# Designing a minibinder for a Streptomyces erythromycin esterase family protein

The target is an erythromycin esterase family protein from Streptomyces.

Target sequence: MSKTSGEAYAWAVQQATAIDRTARQYAFDLDDPAQVARSMRYRDQEMAANVVWWQRHTGTKVLLSAHDAHGYASSDPAHYPKTQGAFLREGLGRGYMSVGLTFYQGSFNATGPDDAIHRWTLGPAGPGTNEQTLDRVRLRDYIIDLRTVGSPAHEWLTRARPTRTVGTDYPDGPYDIALAPTHDVLIHLHRVTAARLRDR

Starting binder: MNIVHLNDFASFFDSISVIDDDEDGSLTLRVGDDGDLVLVLDKDGNIHVYSDDDDIDEDSPKVRILKLLLKIIAKD

Folding the sequences together gives this model.
Amino acid sequence: MSKTSGEAYAWAVQQATAIDRTARQYAFDLDDPAQVARSMRYRDQEMAANVVWWQRHTGTKVLLSAHDAHGYASSDPAHYPKTQGAFLREGLGRGYMSVGLTFYQGSFNATGPDDAIHRWTLGPAGPGTNEQTLDRVRLRDYIIDLRTVGSPAHEWLTRARPTRTVGTDYPDGPYDIALAPTHDVLIHLHRVTAARLRDR
Amino acid sequence: MNIVHLNDFASFFDSISVIDDDEDGSLTLRVGDDGDLVLVLDKDGNIHVYSDDDDIDEDSPKVRILKLLLKIIAKD
């Protein structure tokens, strides 16, 4: 009974992913941008509450994997509603971990303006982006625990800069992201290749 | 630490899941819907890699990052 964490986690990831996709497909009334923003915030608050409920029910670690920025531990209210991750950070503090991913170049799968999934390819990230500076490290692919990074790197990481984010839809962004307040751990990849689509 | 969120992982990795076994102290990372790649961090701190693909490179950057991620998750 207590030994259901892996199954419970896998089921929770599937349900959170399905709920997130369904919520994004249900367009709220777009005649008032403030109402749209409040609706998105409310949904992310509900998603966070559901994850906390599930974690309390199972008593084990919960791993969430998603295509978008719902897991960001910090949001810019001027551009984004408050994210699921921001609600989780507020409620759980260090009980929540956000793992971010940046990439310098490569391909990924995302839904295009035609509502179909396509493979998209991006060239090298340009000047002023977080990814271009991150890619100057001689290690091509690496992981950083942002919670322990010292100066001067930490100060650099707290400033918002254009960052590629890959969500459910493309094109989307780039957005100005301050990496250190947004994530606890960062994975940087020099070149990504689109994930294999398995549900055929 | 109770909840870990892997932002954008599904775009670049197959589906991923973690099994936290409090009774034996191990932590398992499954990559792919069919468990094509499994990493197990045992209670002694050793990571075991299991794959259905005989050609998997355990030293590839992708696998090395997954090993480090698993260790970071386990430490918290």

Nothing here has been made or tested in a laboratory; all structures and binding effects are predictions.

## The first strand and the helix

Would L6N + D20A bind better or worse than the incumbent, the best design so far and for now the starting one? Worse, by prediction. The binder's Leu6, in its first strand, lies against the target's Leu63 and Val99 and forms backbone hydrogen bonds with Leu64 and Ala66. Asn6 keeps none of this. Binder position 20 gives up only a glancing contact with the target's Lys61, so the polar substitution at a hydrophobic site is the likelier culprit.

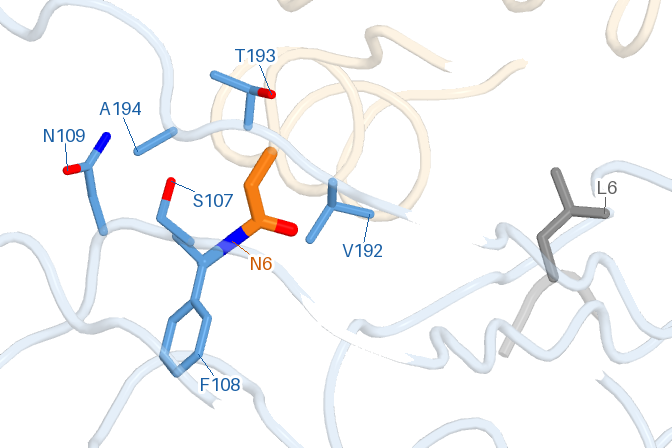
L6N near the target's Phe108 and Val192, with the old binder overlaid on the new pose, the old side chain gray, the new one orange and target residues blue. Dashes in these pictures mark polar contacts in a single prediction; the description keeps to bonds found in a majority of the models.

Does I65T lose or gain affinity? It is predicted to gain, and becomes the incumbent. In the binder's helix, Ile65 touches the target's Asp141 and Ile187, whereas Thr65 meets Leu101. The binder repositions, bringing its Phe9 against the target's Phe103 and Val192 while its Met1 lets go. The smaller side chain may allow a better overall fit.

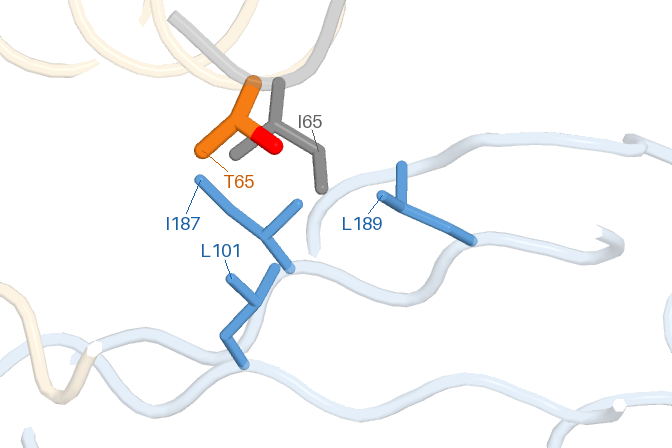
I65T with the target's Leu101, Ile187 and Leu189, the old binder overlaid on the new pose.

Does P61S + K62E make a weaker binder? No, the prediction is a stronger one, and both mutations are carried forward. The binder's Pro61 rests against the target's Val192 and Thr193. Ser61 stays beside Val192 and adds a hydrogen bond to the Thr193 backbone, which proline cannot donate. Binder position 62 goes from no lasting contact to brushing the target's Ala195. The new bond is a plausible explanation, though neither mutation is tried alone.

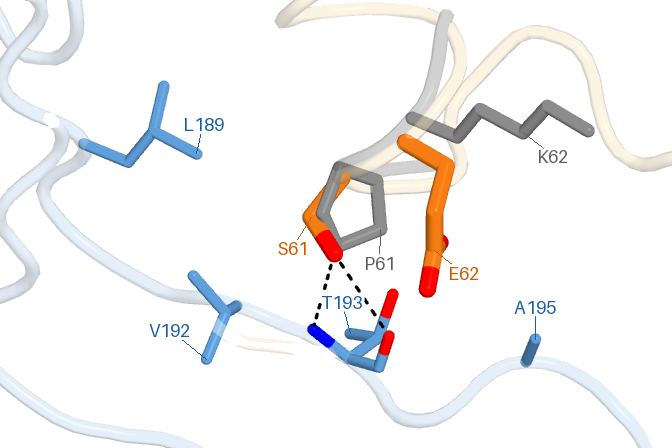
P61S + K62E beside the target's Val192, Thr193 and Ala195.

## Loops, strands and the helix face

Does D53N gain or lose affinity? Neither; predicted affinity is conserved and the incumbent stays. In this comparison, neither aspartate nor asparagine in this binder loop holds on to the target, so removing the charge seems to matter little.

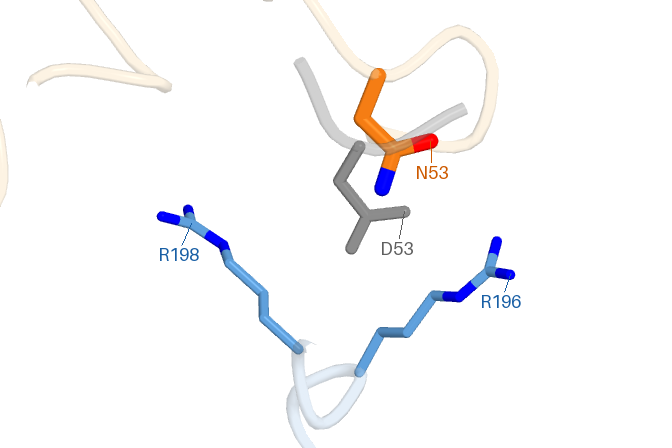
D53N with the target's Arg196 and Arg198.

Is H5L an upgrade? It is predicted to be more of a sidegrade, so the binder keeps His5. This first-strand histidine sits among the target's Leu64, Ala66, His70, Gly71 and Tyr96, and hydrogen-bonds to Tyr96. Leucine loses that bond and His70, but reaches Gln84 and Leu88 and preserves the backbone pairing with Met97 and Val99. Hydrophobic contact may make up for the lost polar one.

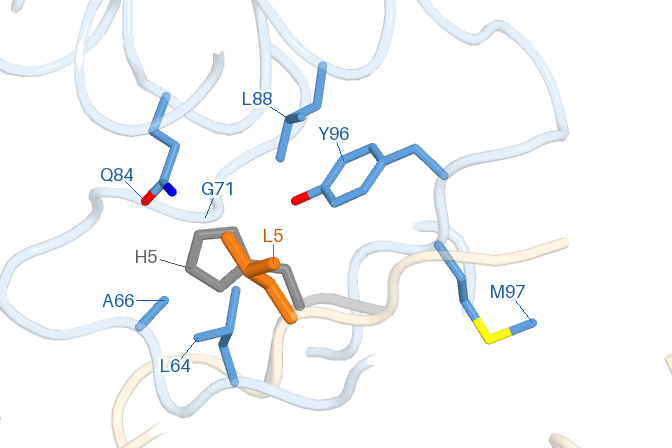
H5L among the target's Leu64, Gln84, Leu88 and Tyr96.

Is I3V + L69K enhancing, neutral or detrimental? Strongly detrimental to predicted binding. The binder's Ile3 fills a largely hydrophobic target pocket, where the shorter valine loses Val52, Leu64 and Leu88 while picking up Val62. On the helix, Leu69 covers the target's Leu63 and Val99; Lys69 finds no stable partner, and the binder docks differently. Burying a charge is costly, which makes lysine a suspect, but this mutant cannot separate the two mutations.

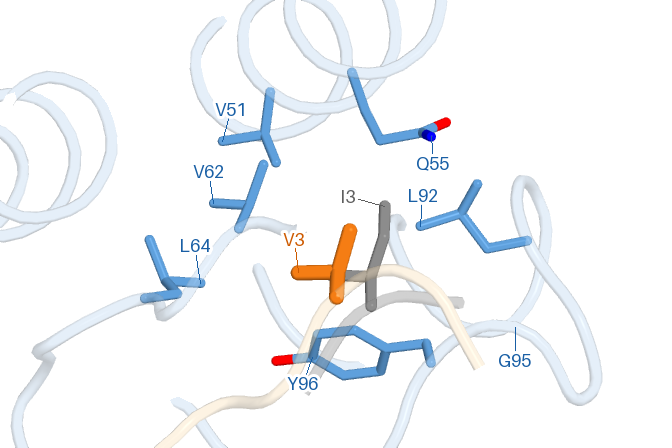
I3V with the target's Val51, Leu64, Leu92 and Tyr96.

Would R64T bind better or worse? About the same, by prediction, and it is not adopted. The binder's helical Arg64 forms a salt bridge with the target's Asp141 and a hydrogen bond to the Arg191 backbone. Threonine merely touches Asp141. These polar links apparently add little net benefit, perhaps because water competes for them.

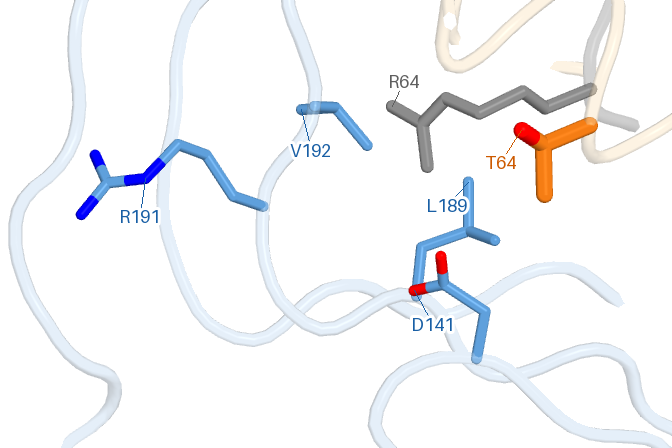
R64T near the target's Asp141 and Arg191.

Does V4I + D8H + I16M lose or gain affinity? Neither is predicted, so the incumbent stands. The binder's Ile4 reproduces the backbone pairing of Val4 and its contacts with the target's Leu63 and Met97. In the following loop, His8 keeps the Asp8 backbone bond to the target's Ala66 and adds hydrogen bonds along Ser65 to His67. In the second strand, Met16 reaches beyond the target's Leu64 to Trp54 and Val62. A longer list of contacts need not mean a better design.

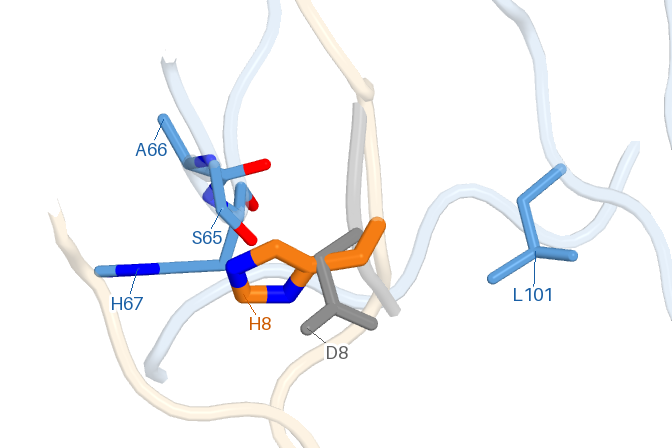
D8H beside the target's Ser65, Ala66 and His67.

## The N-terminal stretch

Does N2H + D8E + E62A weaken the binder? No, predicted binding is essentially unchanged, and the mutant is set aside. Like Asn2, the binder's His2 touches the target's Gln55 and pairs through its backbone with Val62 and Gly95. Glu8 retains the backbone bond to the target's Ala66, and Ala62 loses only a faint contact with Ala195. Backbone bonds can survive a change of side chain, which may explain the tolerance.

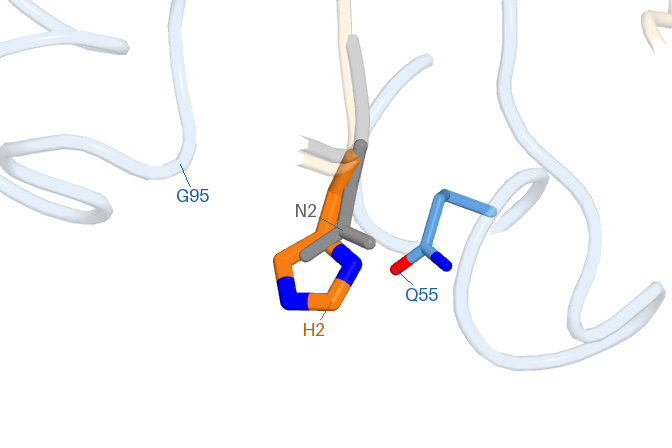
N2H with the target's Gln55 and Gly95.

Does N2D + I3V gain or lose affinity? Neither; the prediction is level and the incumbent remains. The binder's Asp2 keeps the contacts of Asn2. Val3 loses the target's Val52, Gln55 and Leu88, but holds Val51, Leu64, Leu92 and Tyr96 along with its backbone bonds. Valine can evidently serve here, which strengthens the case against Lys69 in I3V + L69K.

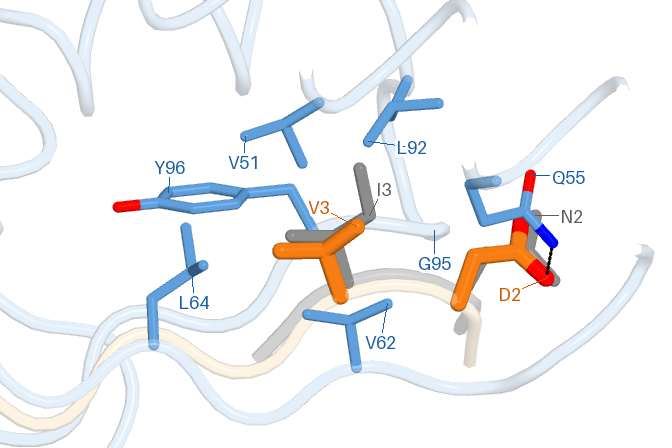
N2D + I3V near the target's Val51, Gln55, Leu92 and Tyr96.

Is I3V + V4P + H5M an upgrade? No, a large predicted downgrade. These binder residues normally pair with target backbone on both sides, positions 3 and 5 with Gly95, Met97 and Val99, and position 4 with Val62 and Leu64. The mutant cannot be placed reliably, so its contacts are unknown. Proline, which lacks a backbone NH and fits poorly within a sheet, is the natural suspect.

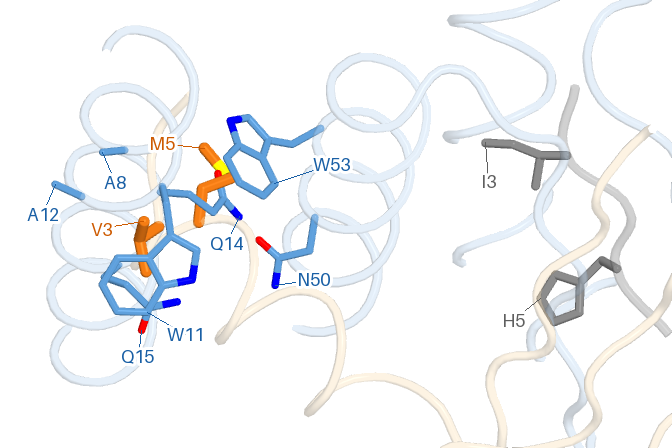
I3V and H5M, with the mutant overlaid on the earlier design's pose and the target's Trp11, Asn50 and Trp53 drawn.

Is V4P alone enhancing, neutral or detrimental? Strongly detrimental, the prediction says. The binder's Val4 bonds to the backbone of the target's Val62 and Leu64 and touches Leu63 and Met97; Pro4 only grazes Trp54. The binder moves, and its Asn2 loses its backbone pairing too. Proline is thus enough for a large predicted loss, probably because it interrupts the shared sheet.

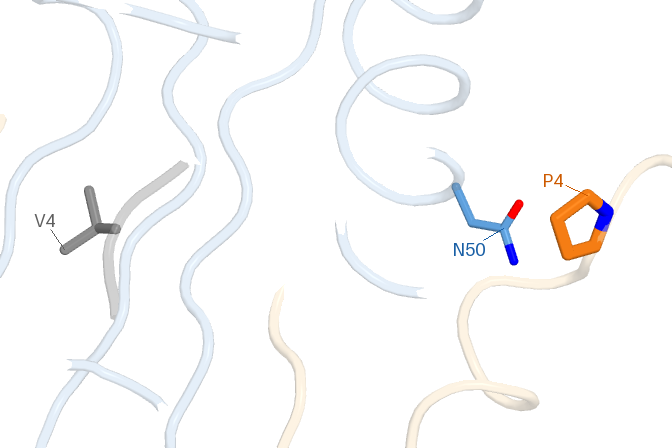
V4P with the target's Asn50, the old binder overlaid on the new pose.

## Around the target's Leu63 and Val99

Would I16M + V18A + L69F bind better or worse? Better, by prediction, and this mutant becomes the incumbent. In the binder's second strand, Met16 trades the target's Leu64 for Leu63 and Ser65, while Ala18 leaves Thr60 and just reaches Leu63. On the helix, Phe69 keeps the target's Val99 but releases Leu63, and the binder's Ile72 and Ile73 gain Val99 and Leu63, respectively. This looks like a joint repacking of a hydrophobic patch, and no single mutation can be credited.

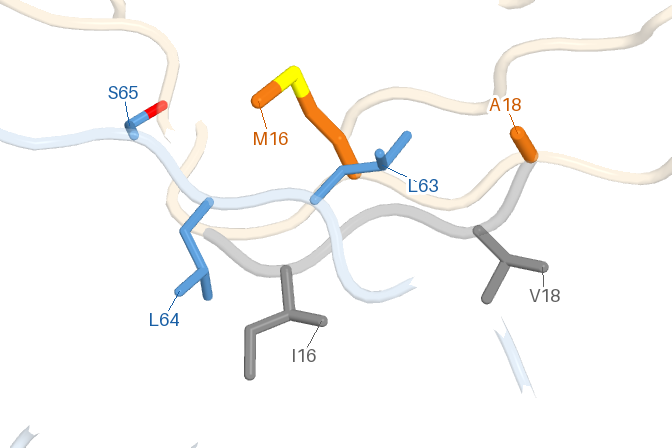
I16M and V18A by the target's Leu63, Leu64 and Ser65, the old binder overlaid on the new pose.

Does N2Q lose or gain affinity? It is predicted to lose a great deal. The binder's Gln2 has the same contacts as Asn2, with the target's Gln55, Val62 and Gly95. Nearby, the binder's Ile3 loses the target's Leu88 and its Val4 loses Leu63, but other contacts form. The contacts do not explain so large a drop, especially as histidine and aspartate were tolerated in earlier mutants.

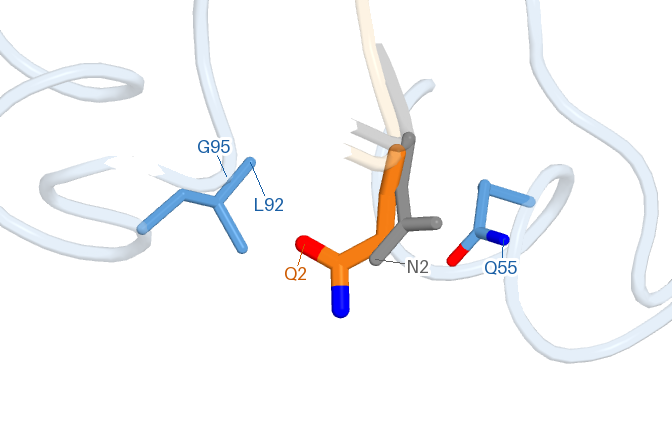
N2Q with the target's Gln55, Leu92 and Gly95.

Does N2L + H5M + D8H make a weaker binder? Yes, it is predicted to be weaker. The binder's Leu2 and His8 preserve the existing contacts at their positions. Met5 gains the target's Gln84 but loses His70 and the hydrogen bond to Tyr96. Elsewhere, the binder's Val4 and Met16 leave the target's Leu63, and Phe69 leaves Val99. Loosening that patch may be the cost, though which mutation causes it is unclear.

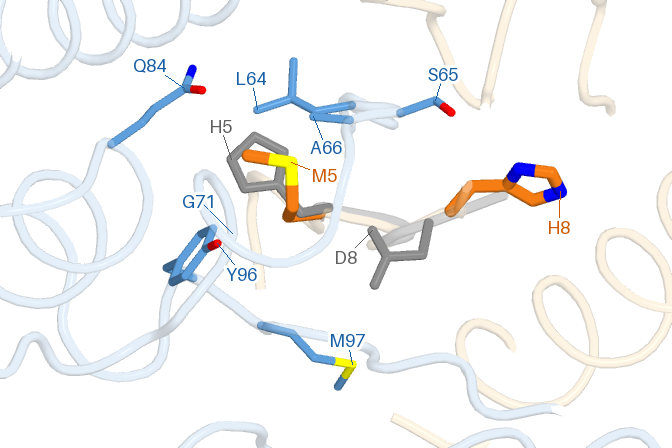
H5M and D8H near the target's Ala66, Gln84 and Tyr96.

Does H5Q gain or lose affinity? It loses predicted affinity. The binder's Gln5 keeps the backbone pairing and even the hydrogen bond to the target's Tyr96, giving up only His70. Leucine dropped both that bond and His70 without penalty in an earlier incumbent, so neither seems decisive. Perhaps this partly hydrophobic site prefers a ring or a nonpolar branch to a flexible amide.

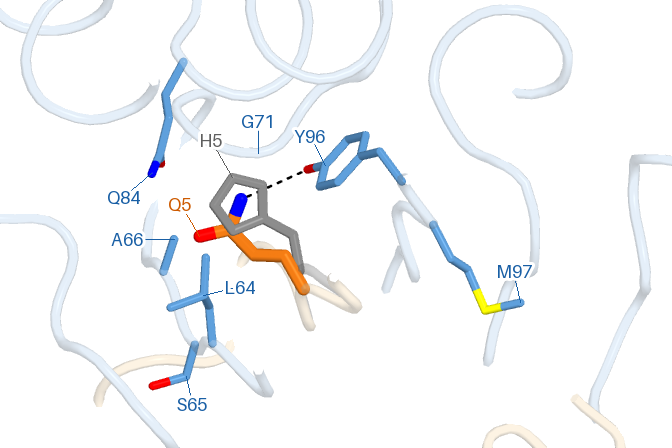
H5Q among the target's Leu64, Ala66, Gly71 and Tyr96.

## The helix and its neighbours

Is S17D + S61Y + E62D an upgrade? No, a severe downgrade in predicted binding. The binder's Ser61 touches the target's Val192 and hydrogen-bonds to Thr193; the bulky Tyr61 abandons both for Tyr142. The binder's Asp17 and Asp62 lose light contacts with the target's Leu63 and Ala195. The whole binder is displaced, plausibly because tyrosine does not fit where serine did, although the aspartates may contribute.

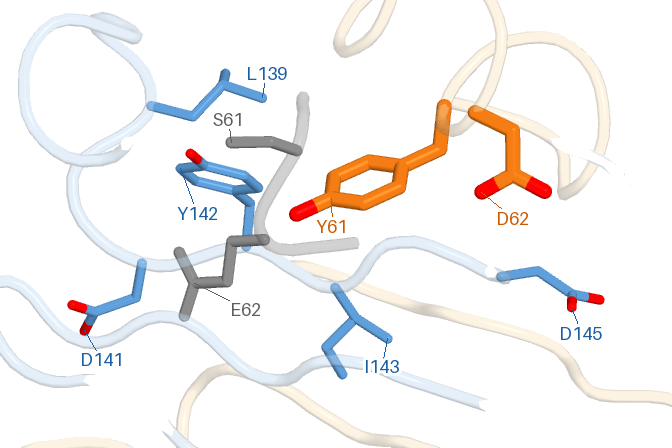
S61Y and E62D with the target's Asp141, Tyr142 and Ile143, the old binder overlaid on the new pose.

Is I3V + F12I + F69E enhancing, neutral or detrimental? Strongly detrimental, by prediction. The binder's Val3 loses the target's Val52 and Leu88 and picks up Val62. In a binder loop, position 12 moves from the target's Leu197 and Arg198 to Phe108, Val192 and Ala195. Glu69 leaves the target's Val99 for a salt bridge with Arg138 as the binder slides. With lysine earlier, this suggests that either charge is unwelcome at position 69, though neither is tested alone.

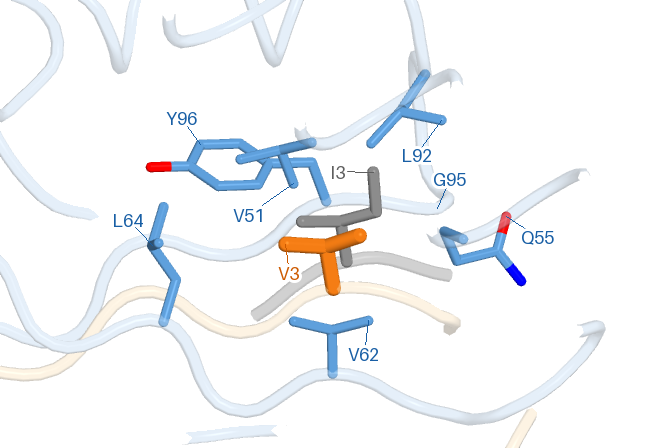
I3V near the target's Val51, Val62, Leu92 and Tyr96.

## What the target wants

The best design carries I16M + V18A + P61S + K62E + I65T + L69F, and is predicted to bind far better than the starting binder, with a confidently modelled interface.

Final binder: MNIVHLNDFASFFDSMSAIDDDEDGSLTLRVGDDGDLVLVLDKDGNIHVYSDDDDIDEDSSEVRTLKLFLKIIAKD

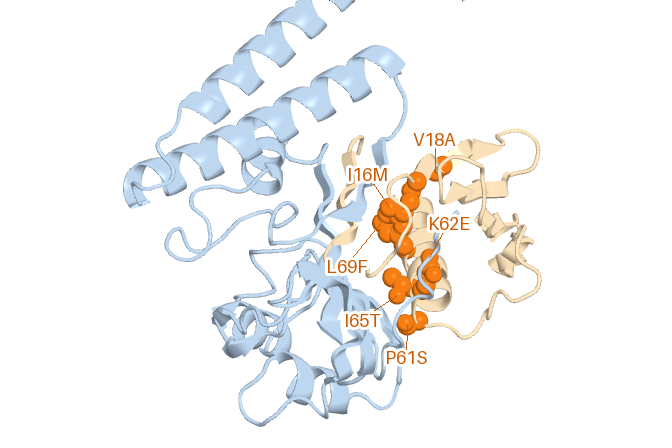
The final complex, with the target pale blue, the binder pale orange and side chains that differ from the start as orange spheres.

The predictions favor an unbroken run of backbone pairing through binder positions 2 to 8, between target segments 62 to 66 and 95 to 99. Along it, they favor isoleucine or valine at 3 and 4, histidine or leucine at 5, and leucine at 6. Asparagine is the safe choice at 2, for reasons the contacts leave unclear.

On the binder's helix, they favor a small hydrogen-bonding residue at 61 beside the target's Thr193, threonine at 65 against Leu101, and hydrophobic side chains at 68, 69, 72 and 73 over Leu63, Val99, Ile143 and Ile187. Binder Met16, Ala18 and Phe69 are favored as a set, while positions 8, 53 and 64 appear more forgiving.

The clearest things to avoid are proline at binder position 4 and glutamine at 2 or 5. On evidence from combined mutations, the predictions also disfavor a polar residue at 6, a bulky one at 61 and a charge at 69.